The target is a DUF4878 domain-containing protein from unclassified Bacteroides.

Target sequence: MAYKFVFLQITLIICISCGRSPENEVKSSTINFARAFYSLNFQEAKKYCISGTSPEFDYYVSNITQESIDALKKAGEVQVEILDININNESLSARVKCRVTNCLKINPIEGASIVEKQSEKIYNLKKSGKDWLIDLH

Starting binder sequence: SYERELLNNLASGKLDRAIELAQQGKSREEIEKYMDKVVELTKNDLELAKIFKEKAKEQLRKDPKHAYYYRMLIKKLEELIKKLQ

The two are predicted to dock like this:
């Protein structure tokens, strides 16, 4: 009796792990990065990046204001939809197009915050160890 | 609320940056700047101020080498909590 329950639980864990194809990993990393980034969770977003930040990333982070927060509150939660995935297994790289709903934009000239209802983003990923991570360079 | 989530995310990042700078031996002025940003981000939300006070107490226990900064943050958040109550 006890061995049957343990065997069943181990089998279930293995089956869950088998669902980690390169396409699923690329999709997951992109969704997790974009959702974290556009909900202002930059420390979480960095976990999905292959290396540190970029000047663009740092500029965005430095220019978040109370106006930005108010705009996001009015617009609602961020949603991320994958539109297209292209994986090159020879170079171990990927290119992902996604649509971000409620995408906060920082106007570089005036610093004004505007939330676009939908915005298309293209992300490049590379395989780093066992993981597919966003390449901000 | 979503606003609370956004403010929590931002303030957590500022606290993490202050901790990193302290570990790197950076200037007191730079570290305190990020600690002050935590207080500013929580200034209108009693629950957030309490959450970050507890986070600062946890850091005081984990990293007593830098207790000066965590005690300063705790004191500022206690003052903020009194104002919000």

All structures and binding changes described here are predictions from a computational model, and none has been observed in an experiment.

## Design 1: L7S

L7, in the binder's first helix, rests against the target's I69. Replacing it with serine is predicted to weaken binding greatly, and the model finds no convincing placement for the variant. The loss of a hydrophobic contact may be responsible in this sequence context. The starting binder remains the parent sequence, the one on which further mutations are made.

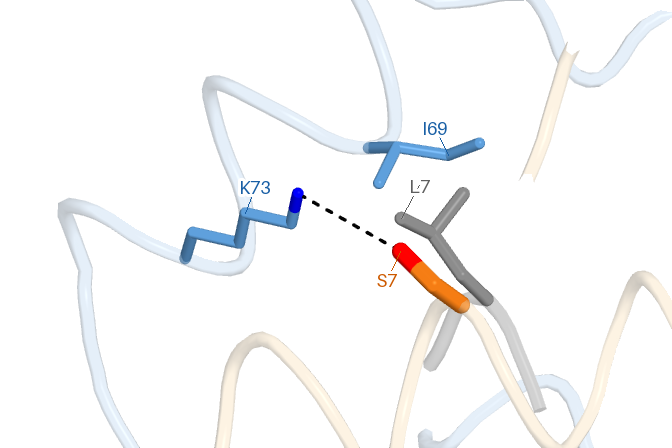
L7S beside target I69 and K73, with the old side chain in gray, the new one in orange and target residues in blue. Here and below, any dashes link polar atoms that lie close in one sampled model; the discussion ignores those that don't recur across predictions.

## Design 2: S12Q

Binder S12, on the same helix, has no lasting contact with the target. With glutamine here, the design is much less likely to bind, by the model. Its position on the target is uncertain, leaving no contacts to explain the result, and the mutation is set aside.

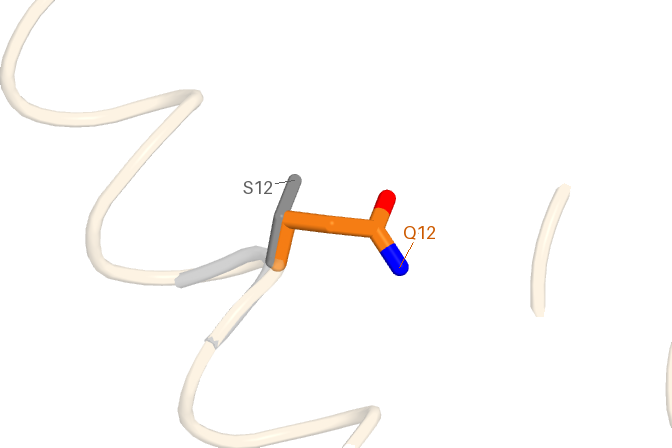
S12Q overlaid on the parent's pose, with no target residue near enough to draw.

## Design 3: L6V

Binder L6 lies among the target's S39, L40, I69 and L72. Valine is computed to be highly unfavorable and is not kept. No reliable complex emerges, but a shorter, β-branched side chain probably fills this largely hydrophobic site less well and is also less suited to a helix.

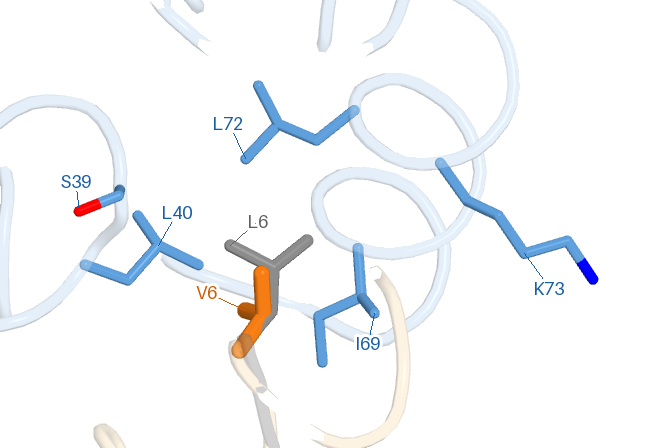
L6V overlaid on the parent's pose, among target S39, L40, I69, L72 and K73.

## Design 4: S12Q/G13A

Binder S12 makes no steady contact, and G13 only grazes the target's Q43. Mutating them together is expected to enhance affinity, and this design becomes the parent sequence. Q12 lies against target Q43, A13 meets target F42, and binder K14 gains a hydrogen bond to the backbone of target V61. Since S12Q alone fares badly, alanine makes the difference in this pairing, perhaps by steadying the helix while adding a small nonpolar contact.

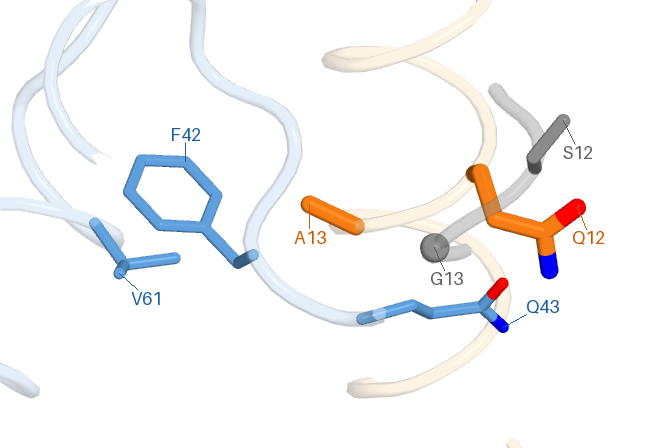
S12Q/G13A with target F42, Q43 and V61.

## Design 5: Q12S/N44D

Q12, which leans on the target's Q43, reverts to serine, while N44, a binder loop residue with no steady contact, becomes aspartate. The result is expected to be a weaker binder, so the parent sequence stands. S12 scarcely reaches Q43, and D44 finds no partner. The shortened side chain is a plausible cause, though the added charge may also contribute.

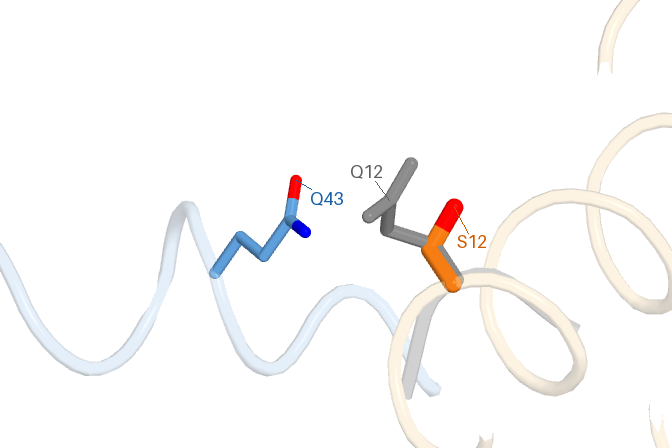
Q12S beside target Q43.

## Design 6: E3A/Q12S

Binder E3 forms a salt bridge with the target's K73 but also sits near the like-charged D70 of the target; binder Q12 contacts target Q43. The double mutation is predicted to weaken binding sharply and is dropped. A3 still touches K73, without the salt bridge, and S12 hardly meets Q43. The two losses cannot be separated, although Q12S is common to this design and the previous one.

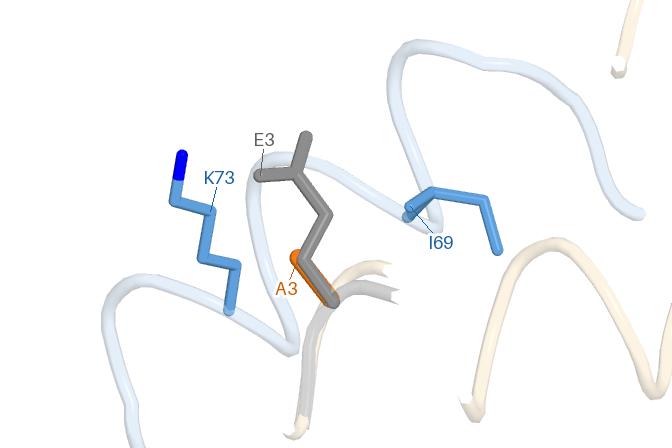
E3A with target I69 and K73.

## Design 7: N9S/K14L

Binder N9 hydrogen-bonds to the backbone of target S39 and lies along target L40 and N41, while binder K14 bonds to the backbone of target V61. Changing both is expected to reduce affinity severely, and neither mutation is retained. The model cannot settle on a binding mode. Serine may be too short to replace asparagine, but leucine's share in the loss is unknown.

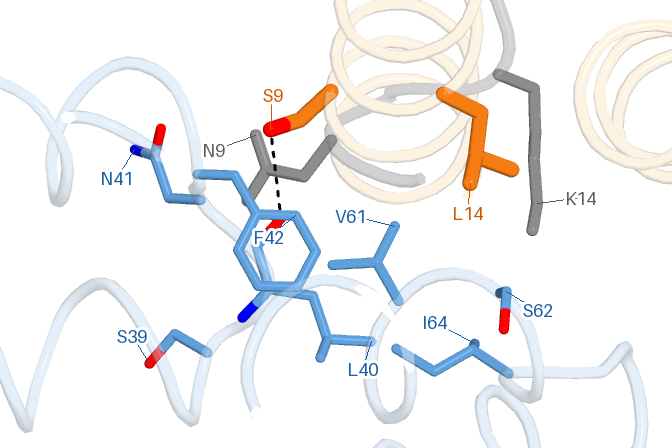
N9S/K14L with target S39, L40, N41, F42, V61, S62 and I64.

## Design 8: K14F

Here the binder's K14, with its hydrogen bond to the target's V61 backbone, is mutated alone. Phenylalanine is computed to be favorable and joins the parent sequence. The ring only brushes target V61 and I64, so the contacts explain little. A nonpolar side chain may suit this hydrophobic edge better than a charge that is costly to remove from water.

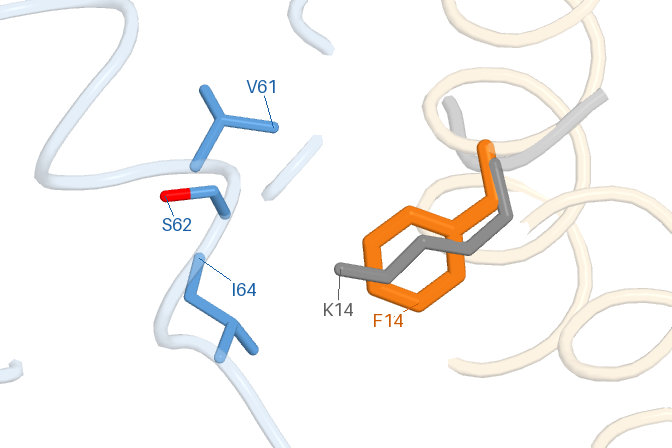
K14F near target V61, S62 and I64.

## Design 9: E3A/L7S

Binder E3 pairs with the target's K73, close to the target's D70, and binder L7 touches target I69. With both replaced, the design is more likely to bind, by the model, and becomes the parent sequence. A3 stays against K73, and S7 hydrogen-bonds to it. Elsewhere, binder Y2, L6 and L10 pick up contacts with target S39, K73 and L40, respectively.

Each mutation has appeared before in a design that fared poorly, so context matters. Serine may supply the polar partner that K73 loses with E3, while alanine removes the repulsion from D70.

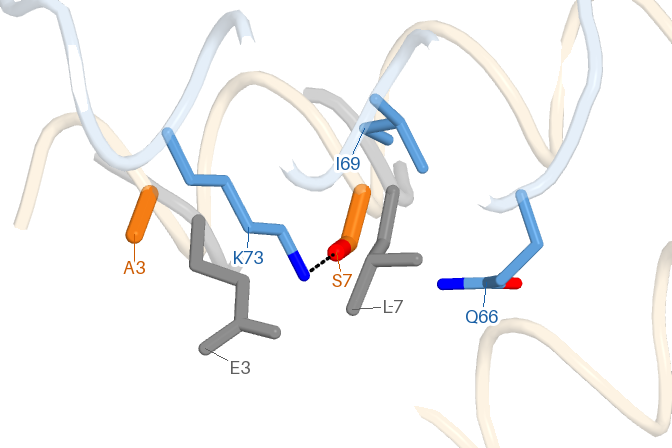
E3A/L7S with target Q66, I69 and K73.

## Design 10: L41T

L41, in the binder's second helix, contacts the target's I69. Threonine is predicted to strengthen binding and is carried forward. T41 hydrogen-bonds to target Q66, and the neighboring binder residue E40 also comes to rest against that glutamine. A small hydroxyl-bearing side chain seems to match this polar spot better than leucine does.

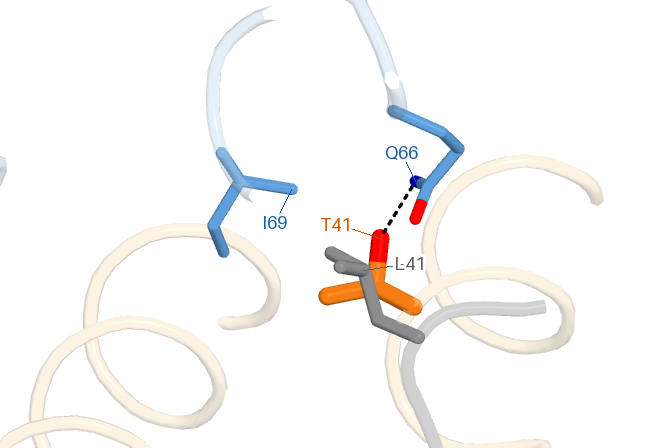
L41T with target Q66 and I69.

## Design 11: L10A/Y34H

Binder L10 spans the target's L40, I64 and I69, whereas Y34, in the binder's second helix, just skims target S62. This design is expected to be a far weaker binder, and the parent sequence is unchanged. A10 retains only I69, H34 has no stable contact, and binder L6 loses target L40 and I69. Hollowing out the hydrophobic center is the likelier cause, although neither mutation is tested alone.

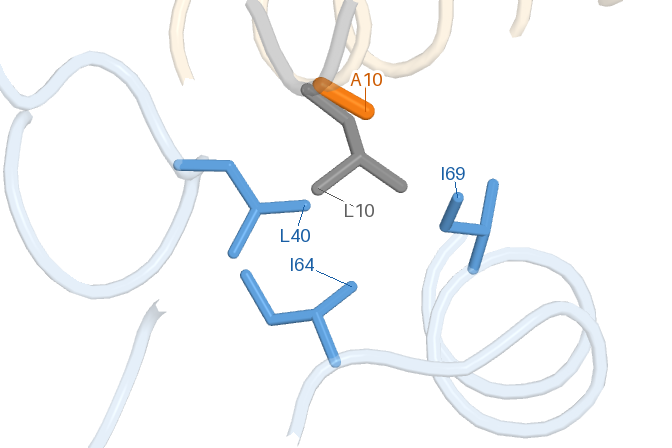
L10A among target L40, I64 and I69.

## Design 12: S7L

Binder S7 hydrogen-bonds to the target's K73. Restoring the original leucine is expected to reduce affinity, so serine stays. L7 touches K73 but cannot hydrogen-bond with its side chain, and binder A3 and L6 lose their contacts with that lysine; a new salt bridge to it from binder D45 does not compensate. The preference is opposite to that in design 1, possibly because serine helps only once E3 is gone, though other positions have changed too.

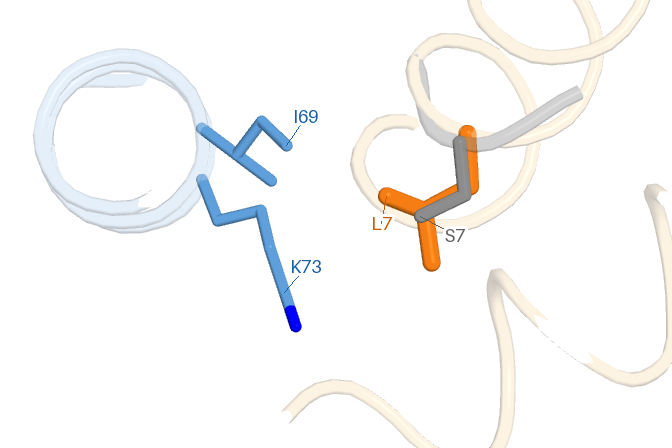
S7L with target I69 and K73.

## Design 13: N9Q/D16E

Binder N9 bonds to the backbone of target S39, and binder D16 to target Q43. Lengthening each by one methylene group is computed to be strongly unfavorable, and the pair is discarded. The predicted complex is too uncertain to read contacts from. Hydrogen bonds depend on distance and angle, so either longer side chain could overshoot its partner despite keeping the same functional group.

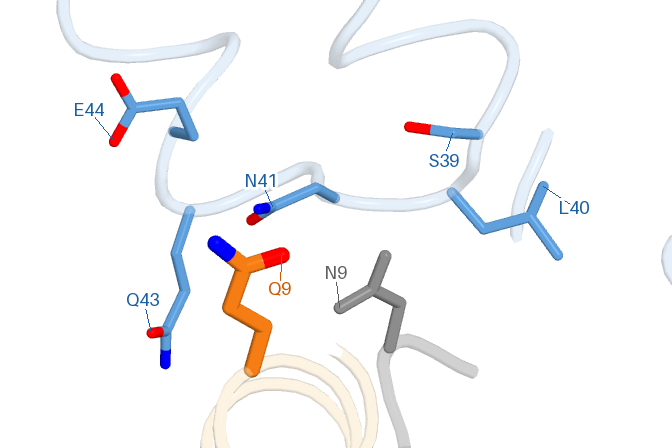
N9Q overlaid on the parent's pose, near target S39, L40, N41, Q43 and E44.

## Design 14: L6H

Binder L6 is now surrounded by the target's S39, L40, I69, L72 and K73. Histidine makes the design far less likely to bind, by the model, and leucine is retained. No dependable pose is found. Taken with L6V, this suggests that the site needs both leucine's reach and its nonpolar character, which a flat, polar ring cannot provide.

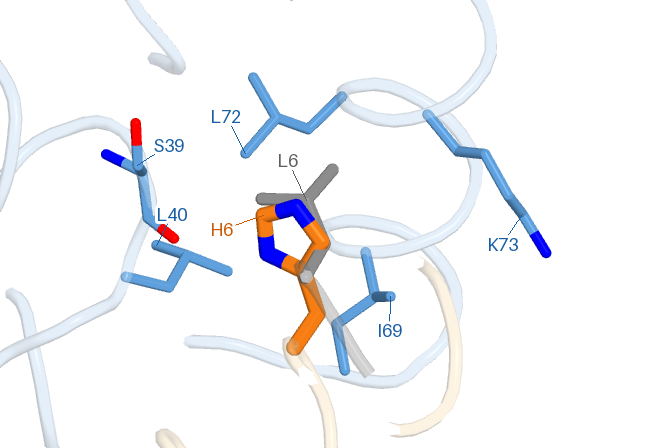
L6H among target S39, L40, I69, L72 and K73.

## Design 15: A3G/Y34F

Binder A3 sits against the target's K73, and binder Y34 lightly touches target S62. Removing the methyl group from one and the hydroxyl from the other is predicted to weaken binding markedly, so the parent sequence holds. G3 makes only slight contact with K73, while F34 grazes S62 as before. Glycine may loosen the start of the helix, consistent with binder Y2 losing its hydrogen bond to target V78, but Y34F cannot be excluded as a cause.

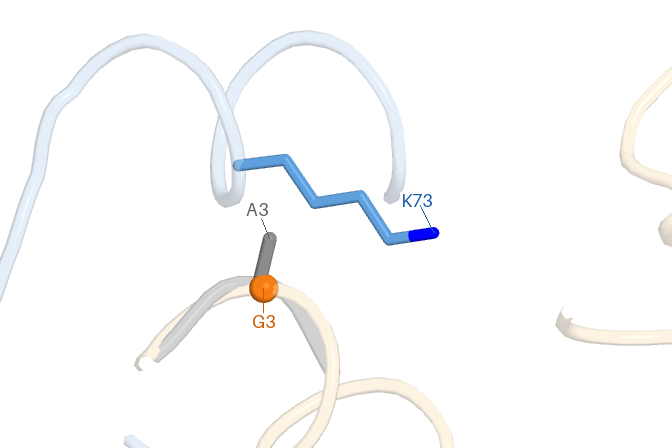
A3G beside target K73.

## Design 16: F14K

Binder F14 now rests on the target's V61. Returning to lysine is expected to reduce affinity substantially, and phenylalanine is kept. K14 hydrogen-bonds to the backbones of target V61 and I64, yet binder Y2 loses its bond to target V78, and binder E40 and T41 lose their links to target Q66. In agreement with design 8, local hydrogen bonds appear to be worth less here than the overall fit obtained with the ring.

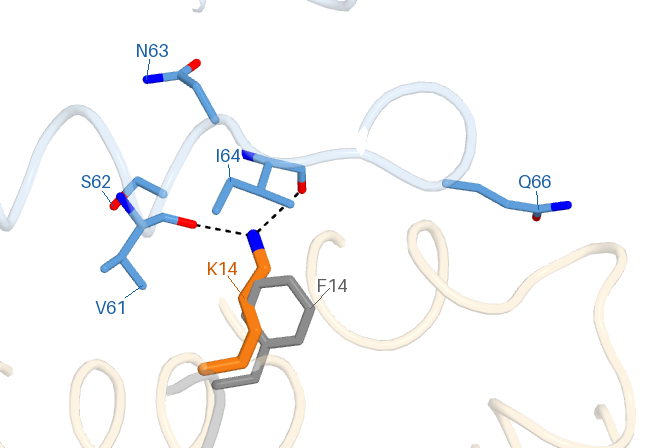
F14K with target V61, S62, N63, I64 and Q66.

## Design 17: Y2H

Binder Y2 lies against the target's S39, G76 and E77 and hydrogen-bonds to the backbone of target V78. The histidine variant is expected to be a weaker binder and is not adopted. H2 bonds instead to the backbones of target L72 and A75 and touches target K73 and E77. The smaller ring probably cannot reach V78, and the binder may shift in response, since its L6 loses target I69 and its T41 loses target Q66.

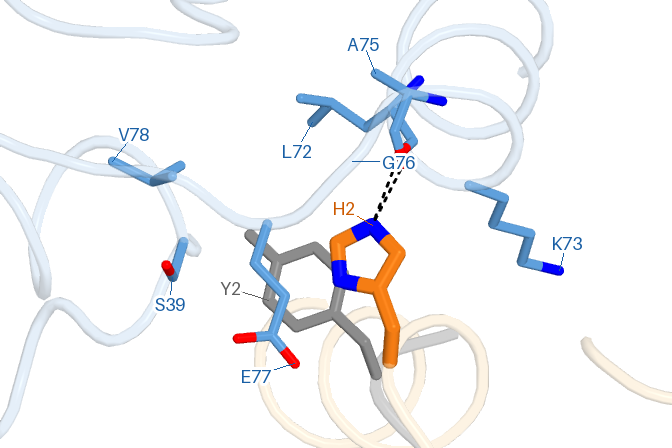
Y2H with target S39, L72, K73, A75, G76, E77 and V78.

## Design 18: Q12D

Binder Q12 lies alongside the target's Q43. Aspartate is computed to be very unfavorable, leaving glutamine in the parent sequence. D12 still contacts Q43, so the local packing does not account for the result. Aspartate's charge and poor helix propensity may disturb the fit more widely, as binder Y2 loses its bond to target V78 and binder L6 its contact with target I69.

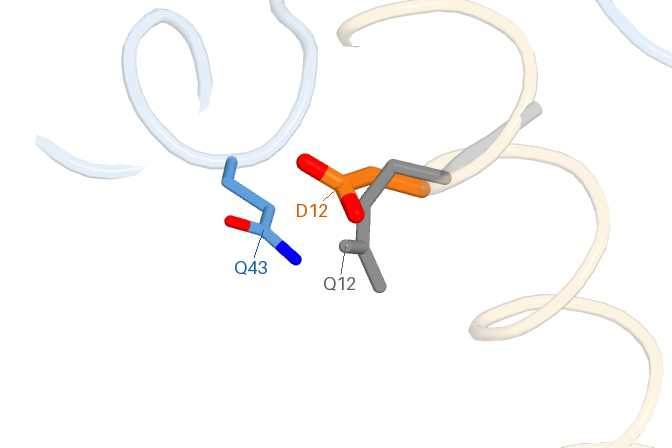
Q12D beside target Q43.

## Design 19: A13S

Binder A13 nestles against the target's F42 and V61. Adding a hydroxyl group is predicted to weaken binding considerably, and alanine remains. S13 hydrogen-bonds to the backbones of target L40 and F42 but no longer touches V61, and binder Q12 loses target Q43. The new bonds probably fail to repay the cost of burying a polar group. Like glycine, serine also supports a helix less well than alanine.

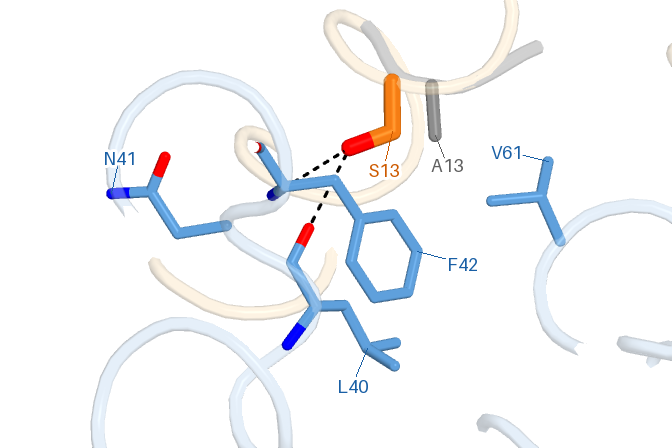
A13S with target L40, N41, F42 and V61.

## What the target favors

The best sequence is design 10, which carries E3A/L7S/S12Q/G13A/K14F/L41T. It has a confidently modelled interface and is expected to be a much stronger binder than the starting sequence.

Final binder sequence: SYARELSNNLAQAFLDRAIELAQQGKSREEIEKYMDKVVETTKNDLELAKIFKEKAKEQLRKDPKHAYYYRMLIKKLEELIKKLQ

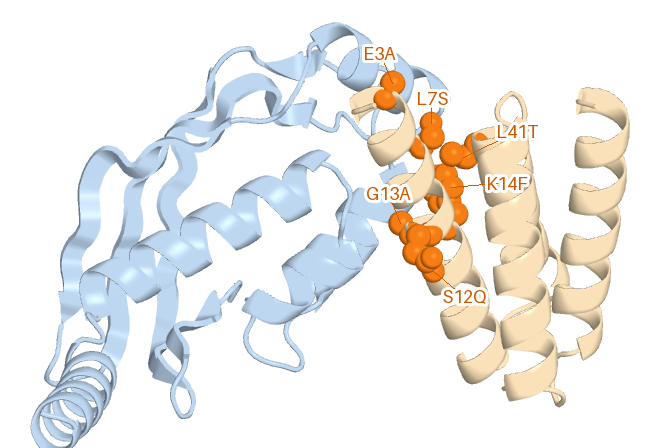
The final complex, with the target in pale blue, the binder in pale orange and the side chains that differ from the start as orange spheres.

The predictions favor a binder whose first helix carries most of the interface. At its center, leucines at positions 6 and 10 cover the hydrophobic surface formed by target L40, I64, I69 and L72. Alanine at 13 fits against target F42 and V61, with phenylalanine preferred to lysine at 14. Near the start of the helix, tyrosine at 2 reaches the target's V78 backbone, and alanine at 3 together with serine at 7 accommodates target K73.

Around this center, the model favors polar side chains of the right length: asparagine at 9 for the target's S39 backbone, glutamine at 12 (alongside A13) and aspartate at 16 for target Q43, and threonine at 41 for target Q66. The evidence for positions 9, 10 and 16 comes only from double mutations. Binder R17 also forms a salt bridge with target D58, though its contribution is untested.

The changes to avoid, by these predictions, are smaller or polar residues in the hydrophobic center, glycine in the contact helix, aspartate at 12, and new hydrogen bonds gained at the expense of nonpolar fit. Neighboring positions are best judged together, because a mutation computed to be unfavorable alone can be part of a favorable pair.